User: The target is the gliding motility lipoprotein GldH from Flavobacteriales.

Target sequence: MVQKNIENSLFLILLACALTLTSCDRSRVFESYREVGSAGWHMDSVMTFHWEPSGEHFRYDGFMALRVNAEYSYQNLYVFVDQKYPNGEGRRDTVNYRLAAPSGALLGKGAGAVKEFRLPIFIGGELPGDGEYSISLTHGMRDTQLVGIEDVGFRLALTSGDS

Starting minibinder: MLKEVDFGRIKLYLLEEEGEKFVIISFKDEDENNYTIIVIPLEELKKHPDEQIKELKKYAKSEEMKKKFKLLVKELKKIVSQ

The predicted pose of the binder on its target:
């Protein structure tokens, strides 16, 4: 009885810890990064990510994830965002993200020289059907090699308020 | 949290996600599949409102969009004052 109650309590504590860890991660559905080489992000280099939603009744938030270092010389980043749906239709957006203050200071998160950004692409989207989706990210700056971008990624999460 | 204000070919979104707040402005091109989207951290907009708003004017190309742009500016100034 006493041994069983202690073991049940420990199990419940471990289960609660596991649930809190799962709860902390439950909004994230997908996250992946592509390393950019030391030469920079080439204008013809397309960063493509494939994903499949689960549950048609959920709404999703999509983010471009960036790691940017102090060599980045612009205040903004133009990105061509190409989304492709399972039915073969798609959408192309040109997005201008503000990455730095007028002073040149990067706005992202992090204590060091490398700043992390989570930049919205779509918010609260109900997706048009089951199957594989893809998103392709290409920089729209005039540089052939865009220096200062260390990683380009895509993060998909459940929209806040979905449980 | 997402709030949308619709001016037709110009749409304004105020997004709060994971403690970060963004102002998002969508300009719909005459081609149905082409959008220009501007994403500004709300704090950066508040620090430099006149400069940031002035830079948006170049995306309102048609006379109809210029009229809608005036409505956008009024709404942005309201957001900045909050």
């Amino acid at each position: 009885m006493v041994q069983k109650n202690i073991e049940n309590s420990l199990f419940l504590i471990l289960l609660a810890c596991a649930l809190t860890l799962t709860s902390c991660d439950r909004s994230r559905v997908f996250e992946s990064y592509r390393e950019v080489g030391s030469a920079g992000w080439h204008m013809d280099s397309v960063m493509t990510f494939h994903w499949e939603p689960s549950g048609e009744h959920f709404r999703y938030d999509g983010f471009m994830a960036l790691r940017v270092n102090a060599e980045y010389s612009y205040q903004n980043l133009y990105v061509f965002v190409d989304q492709k749906y399972p039915n073969g239709e798609g959408r192309r957006d040109t997005v201008n993200y503000r990455l730095a203050a007028p002073s040149g200071a990067l706005l992202g998160k992090g204590a060091g020289a490398v700043k992390e950004f989570r930049l919205p692409i779509f918010i609260g989207g109900e997706l048009p059907g089951d199957g594989e989706y893809s998103i392709s990210l290409t920089h729209g700056m005039r540089d052939t090699q865009l220096v200062g971008i260390e990683d380009v990624g895509f993060r998909l999460a459940l929209t806040s308020g979905d449980s | 949290m997402l709030k949308e204000v619709d001016f037709g070919r110009i749409k304004l979104y105020l997004l709060e996600e994971e403690g970060e707040k963004f102002v998002i402005i969508s300009f719909k091109d005459e081609d149905e599949n082409n959008y220009t989207i501007i994403v500004i951290p709300l704090e950066e907009l508040k620090k430099h409102p006149d400069e940031q708003i002035k830079e948006l004017k170049k995306y309102a190309k048609s006379e109809e969009m210029k009229k809608k742009f005036k409505l956008l500016v009024k709404e942005l100034k309201k957001i900045v004052s909050q």

Reply: All structures and effects on binding here are computed from a model's assessment of the interface, not measured.

User: What happens with Asn34Ala, Ile38Leu and Val39Arg in the binder? Asn34 and Ile38 graze target Arg92 and Asn96, respectively. Val39, in strand 4, forms backbone hydrogen bonds with target Asn96 and Arg98 and rests against Tyr97 and Pro120.

Reply: Predicted binding is far weaker, and the binder cannot be placed reliably. A long, charged arginine may not fit valine's hydrophobic site, though any of the substitutions could contribute. The starting design remains the template.

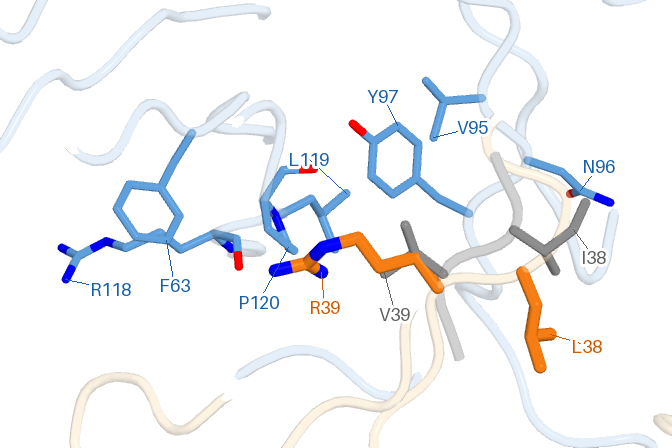
Val39Arg and Ile38Leu overlaid on the earlier pose near target Asn96, Tyr97 and Pro120, with old side chains gray, new ones orange and target residues blue. The close-ups each come from a single predicted structure, whose polar contacts are dashed; the text counts only contacts that most of the models share.

User: What about Glu18Tyr? This binder loop glutamate forms salt bridges with target Arg118 and Arg155.

Reply: Predicted binding is about the same, so the template stays. Tyrosine lies against target Phe63, and that aromatic contact may offset the lost salt bridges.

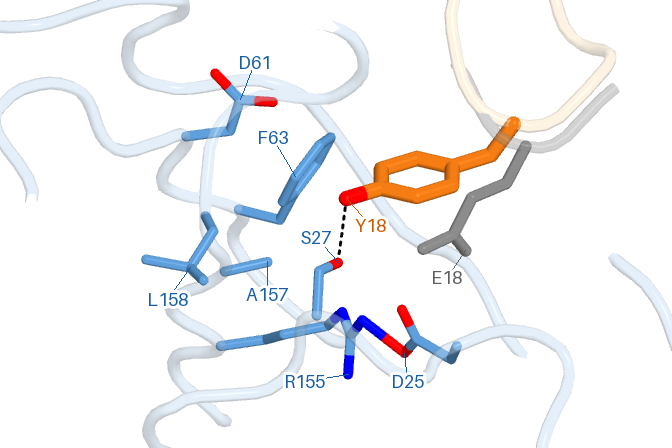
Glu18Tyr with target Asp61, Phe63 and Arg155.

User: And Leu2Val, Ile24Tyr and Glu44Phe together? Leu2 in strand 1 has no consistent target contact, Ile24 in strand 3 touches target Pro120, and Glu44 in helix 1 meets target Ala101 and Leu107.

Reply: This is a much poorer predicted binder and is dropped. No dependable arrangement of the complex emerges. The larger rings at 24 and 44 might crowd the interface, but this design cannot separate their effects.

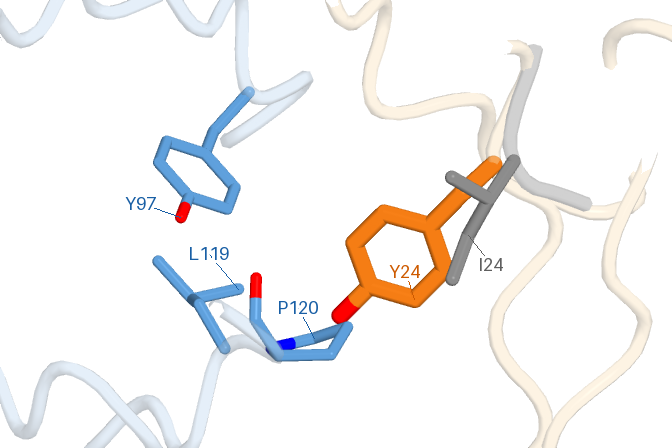
Ile24Tyr overlaid on the earlier pose beside target Tyr97, Leu119 and Pro120.

User: Suppose Glu18Tyr comes with Glu20Gln and Pro41Gly? Glu18 pairs with the two target arginines, Glu20 in strand 3 touches target Lys109, and Pro41 in strand 4 touches target Arg98.

Reply: The design is expected to be a far weaker binder, leaving the template unchanged. Tyr18 contacts target Lys109, Glu116 and Arg118, Gln20 hydrogen-bonds to the backbone of target Leu107, and Gly41 has no lasting partner. Since Glu18Tyr alone is tolerated, suspicion falls on the other substitutions or the combination; glycine may loosen strand 4.

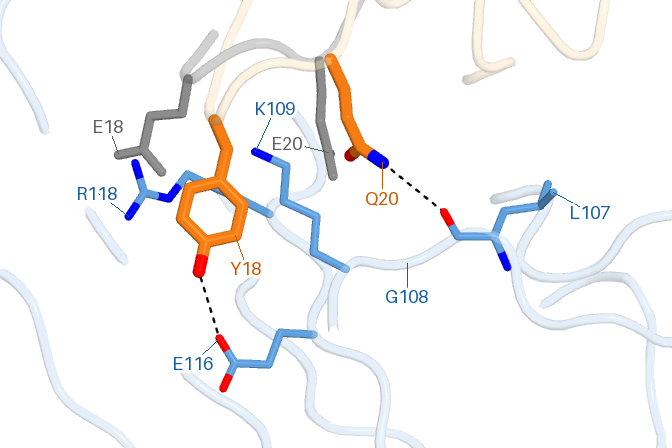
Glu18Tyr and Glu20Gln near target Leu107, Lys109, Glu116 and Arg118, with the old binder overlaid on the new pose.

User: How does Leu2Asn fare? The binder's Leu2 has no regular partner on the target.

Reply: It is a comparable predicted binder and is not kept. Asparagine finds no partner either, which probably explains the indifference.

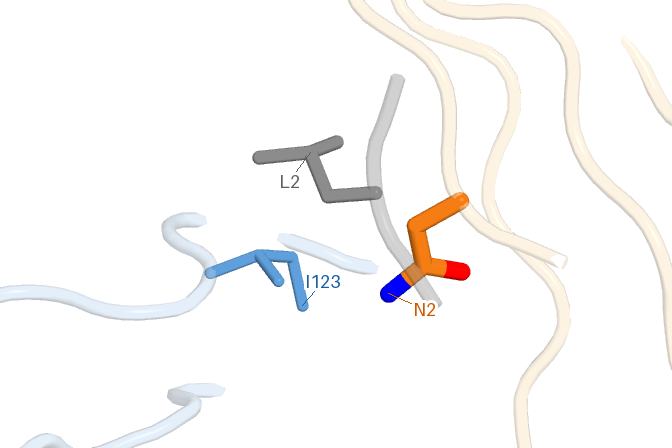
Leu2Asn with target Ile123.

User: What does Glu17Gln do? Glu17, in binder strand 2, touches target Phe63 and sits near the similarly charged Asp61.

Reply: Predicted binding hardly changes, and the template keeps glutamate. Gln17 meets target Phe63, Pro120 and Ile123, while binder Tyr35 loses its contact with target Arg91 and its backbone bond to Thr94. Such losses may cancel the relief from charge repulsion.

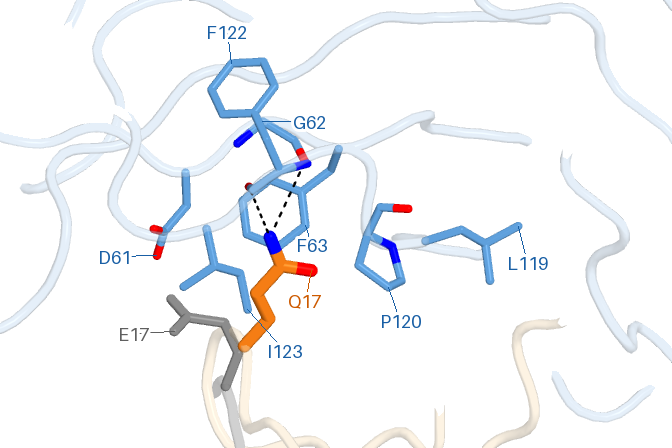
Glu17Gln among target Asp61, Phe63, Pro120 and Ile123.

User: And Glu44His, where the binder's helix meets target Ala101 and Leu107?

Reply: The design is expected to bind about equally well and is not adopted. Histidine retains the contact with target Leu107 and hydrogen-bonds to Arg98, suggesting that another polar side chain can serve here.

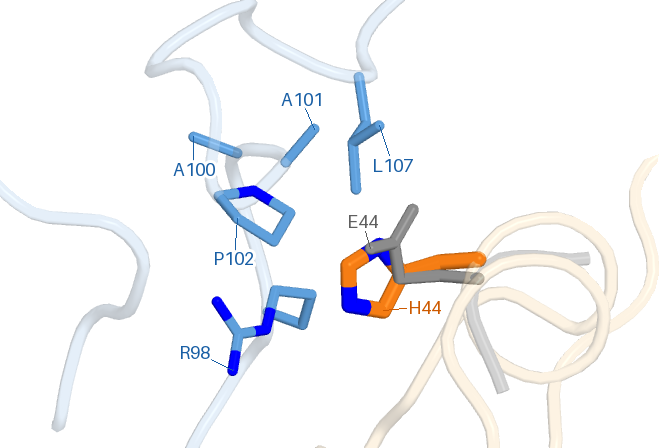
Glu44His beside target Arg98, Ala101 and Leu107.

User: What about Ile38Val? This strand 4 residue only brushes target Asn96.

Reply: Predicted binding is stronger, and this design becomes the template. Valine makes the same marginal contact, so the contacts do not explain the gain. Its smaller, still beta-branched side chain may suit the strand that pairs with the target.

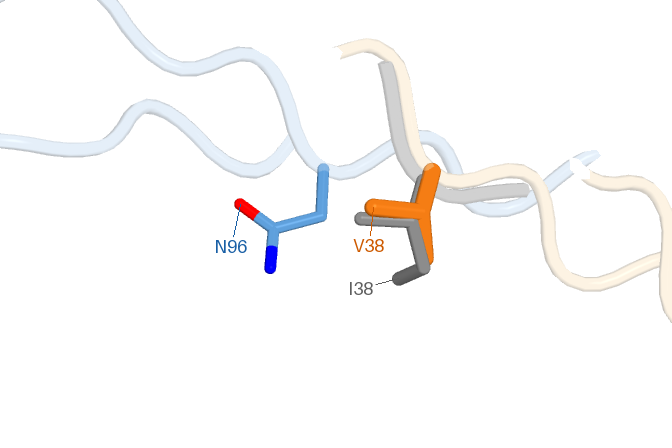
Ile38Val beside target Asn96.

User: On that template, what does Glu44Phe do alone? Glu44 still lies against target Ala101 and Leu107.

Reply: It gives a far poorer predicted binder and is discarded. Phenylalanine holds no stable target contact, and the binder shifts, making some new contacts but separating its Leu15, Glu17 and Phe22 from target Ile123, Phe63 and Pro120, respectively. Given that histidine is tolerated, a bulkier ring without polar groups seems unsuitable.

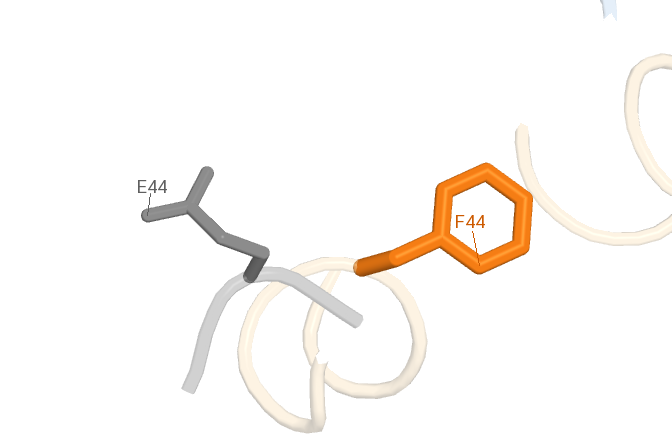
Glu44Phe with the old binder overlaid on the new pose and no target residue near enough to draw.

User: And Lys28Glu, at a binder loop position that does not engage the target?

Reply: Predicted binding is essentially unchanged, as is the template. Glutamate also stays unengaged, so the charge here probably matters little.

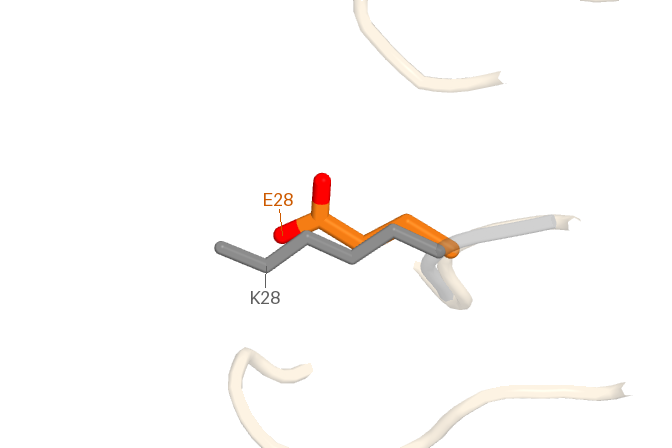
Lys28Glu, with no target residue close enough to show.

User: What about Glu20Arg, Thr36Ile and Glu44Met? Glu20 grazes target Lys109, Thr36 in strand 4 grazes target Thr94, and Glu44 contacts target Ala101 and Leu107.

Reply: This is expected to be a much weaker binder and is set aside. Its placement is too uncertain to assign contacts. Losing polarity at 44 would fit the phenylalanine result, but the other substitutions may also matter.

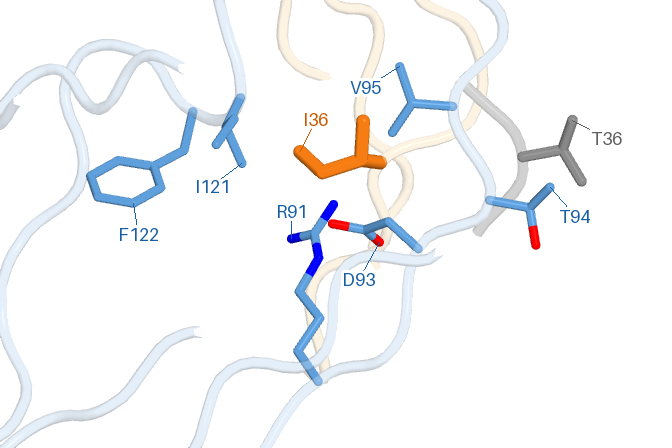
Thr36Ile overlaid on the earlier pose near target Asp93, Thr94 and Val95.

User: How does Leu15Pro fare? Leu15, in binder strand 2, rests against target Pro120 and Ile123.

Reply: It is a better predicted binder and becomes the template, retaining Val38. Proline has no persistent target contact, but binder Leu2 now reaches target Ile123, and binder Phe22 reaches target Leu119. Several contacts disappear, including binder Glu18's salt bridge to target Arg118, and binder Glu20 approaches the like charge of target Asp61. Proline often disrupts strands, so local reshaping might help, but these mixed changes offer no clear explanation.

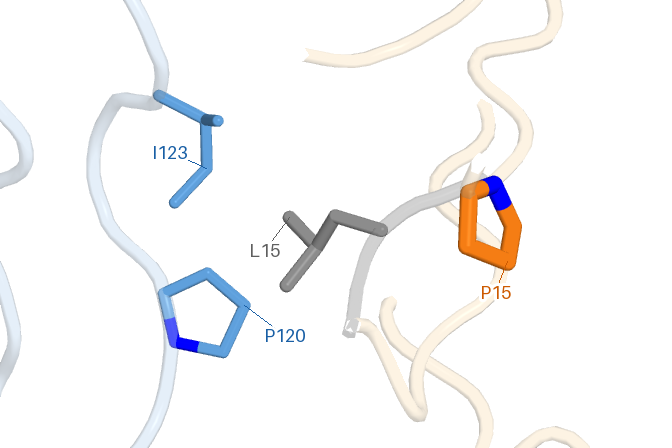
Leu15Pro beside target Pro120 and Ile123.

User: What about Asn34Ser? In this template, that loop residue has no consistent target partner.

Reply: Predicted binding stays level, and asparagine is retained. Serine adds no contact, which may be why.

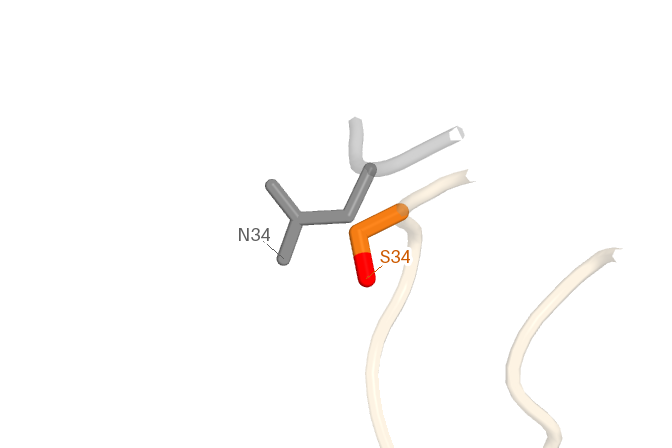
Asn34Ser, with no target residue within drawing range.

User: And Met1Leu? The binder's first residue now touches target Arg59 and Thr159.

Reply: This is a similar predicted binder, so methionine stays. Of those target residues, leucine keeps only Arg59, suggesting that the Thr159 contact contributes little.

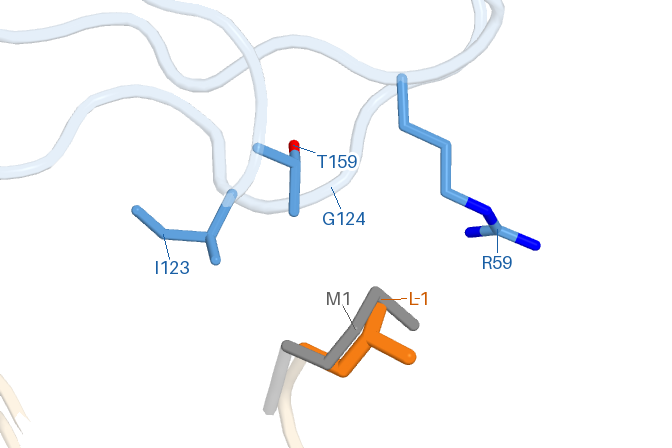
Met1Leu with target Arg59, Ile123 and Thr159.

User: What does Glu4Lys do? Glu4, in binder strand 1, makes no sustained target contact.

Reply: Expected binding is much the same, and the template stands. Lysine makes none either. As in the previous two designs, binder Glu20 is no longer close to target Asp61, so that repulsion appears minor.

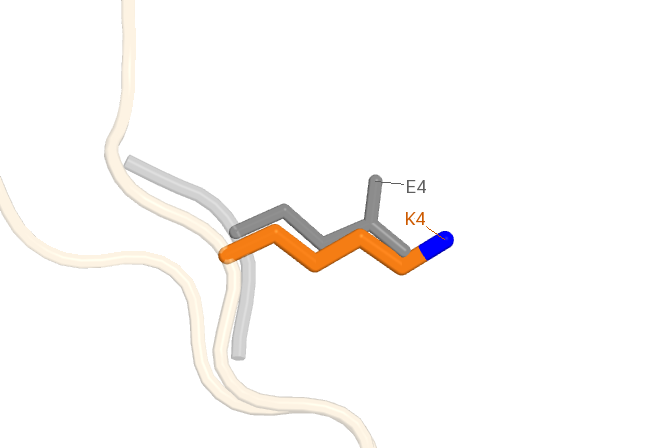
Glu4Lys, with no target residue near enough to appear.

User: What about His48Leu? This binder loop histidine leans on target Pro102.

Reply: Predicted binding is far weaker, so histidine stays. Leucine only skims Pro102, the binder shifts, and its Glu44 loses target Ala101. Histidine's shape or polarity may help position this region.

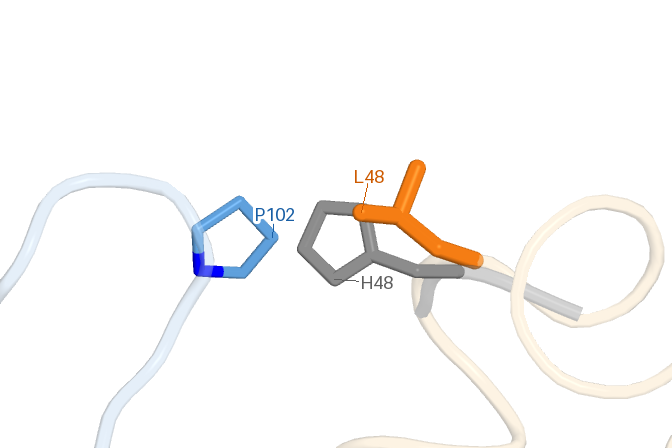
His48Leu beside target Pro102.

User: And Glu44Leu, Glu55Ile and Tyr59Phe? Glu44 meets target Ala101 and Leu107. In binder helix 2, Glu55 brushes target Arg98, while Tyr59 hydrogen-bonds to target Tyr78 and Asn96.

Reply: This much poorer predicted binder is not carried forward, and it has no reliable bound position. Phenylalanine lacks tyrosine's hydrogen-bonding hydroxyl, and two charged side chains turn hydrophobic. Lost polarity is a plausible cause, though no single substitution can be blamed.

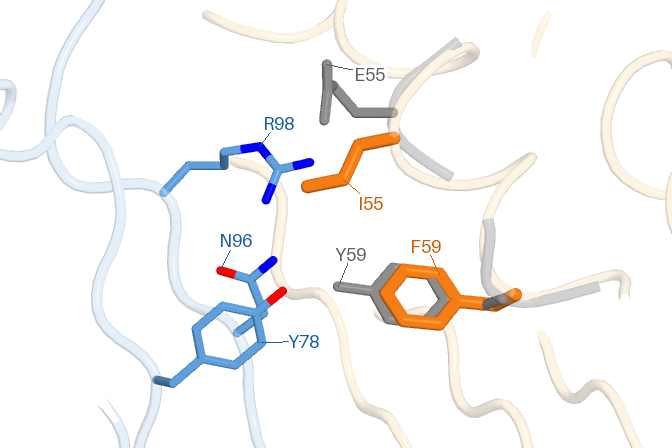
Tyr59Phe and Glu55Ile overlaid on the earlier pose near target Tyr78, Asn96 and Arg98.

User: What about Pro15Met, Glu18Ser and Asp29Glu? In the template, neither Pro15 in strand 2 nor the loop residues Glu18 and Asp29 consistently touch the target.

Reply: The design is expected to be a stronger binder and becomes the template. Met15 nestles against target Phe63 and Ile123. Ser18 hydrogen-bonds to target Arg118 and, through its backbone, to Lys109, while Glu29 remains unengaged. Binder Glu17 gains contacts with target Phe63 and Arg118, though binder His48 leaves target Pro102. Hydrophobic coverage and new hydrogen bonds probably help, but their contributions cannot be separated.

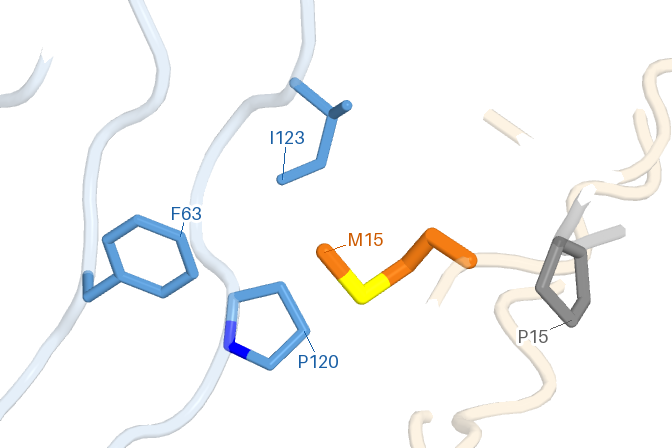
Pro15Met with target Phe63, Pro120 and Ile123.

User: Which design is best overall?

Reply: The one carrying Leu15Met, Glu18Ser, Asp29Glu and Ile38Val relative to the start. Its predicted binding is far stronger than the starting design's, and its interface is modelled with confidence.

Final sequence: MLKEVDFGRIKLYLMEESGEKFVIISFKEEDENNYTIVVIPLEELKKHPDEQIKELKKYAKSEEMKKKFKLLVKELKKIVSQ

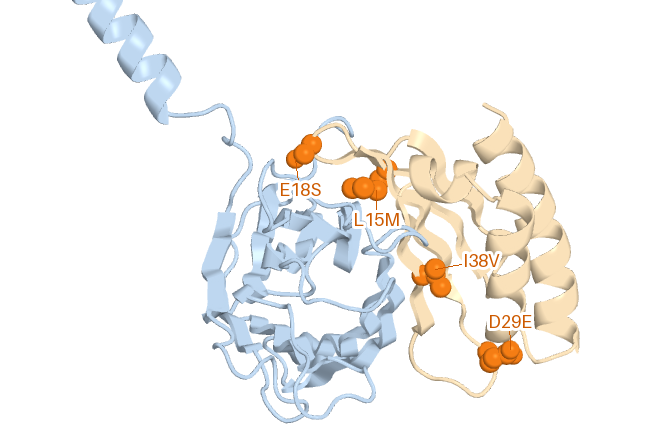
The whole final complex, with the target pale blue, the binder pale orange and side chains that differ from the start as orange spheres.

User: What does this target want from a binder?

Reply: The predictions favor a strand that pairs backbone to backbone with target Thr94, Asn96 and Arg98, here through binder Tyr35, Ile37 and Val39. Beta-branched hydrophobic residues appear to suit 37 and 39, and valine is preferred over isoleucine at 38.

Beside that strand, they favor hydrophobic coverage of target Phe63, Leu119, Pro120 and Ile123, supplied by binder Met1, Met15, Phe22 and Ile24, although proline shows that direct contact from 15 is optional. Polar partners complete the modelled interface: binder Glu17 and Ser18 engage target Arg118, and binder Gln52 and Tyr59 bond to target Arg98 and Asn96, respectively. Positions 17 and 18 tolerate some variety.

The predictions also favor glutamate or histidine at binder position 44 and histidine at 48. The clearest things to avoid are phenylalanine at 44 and leucine at 48. Arginine at 39, tyrosine at 24, glycine at 41 and phenylalanine at 59 deserve caution, but their much weaker predicted binding is seen only alongside other substitutions.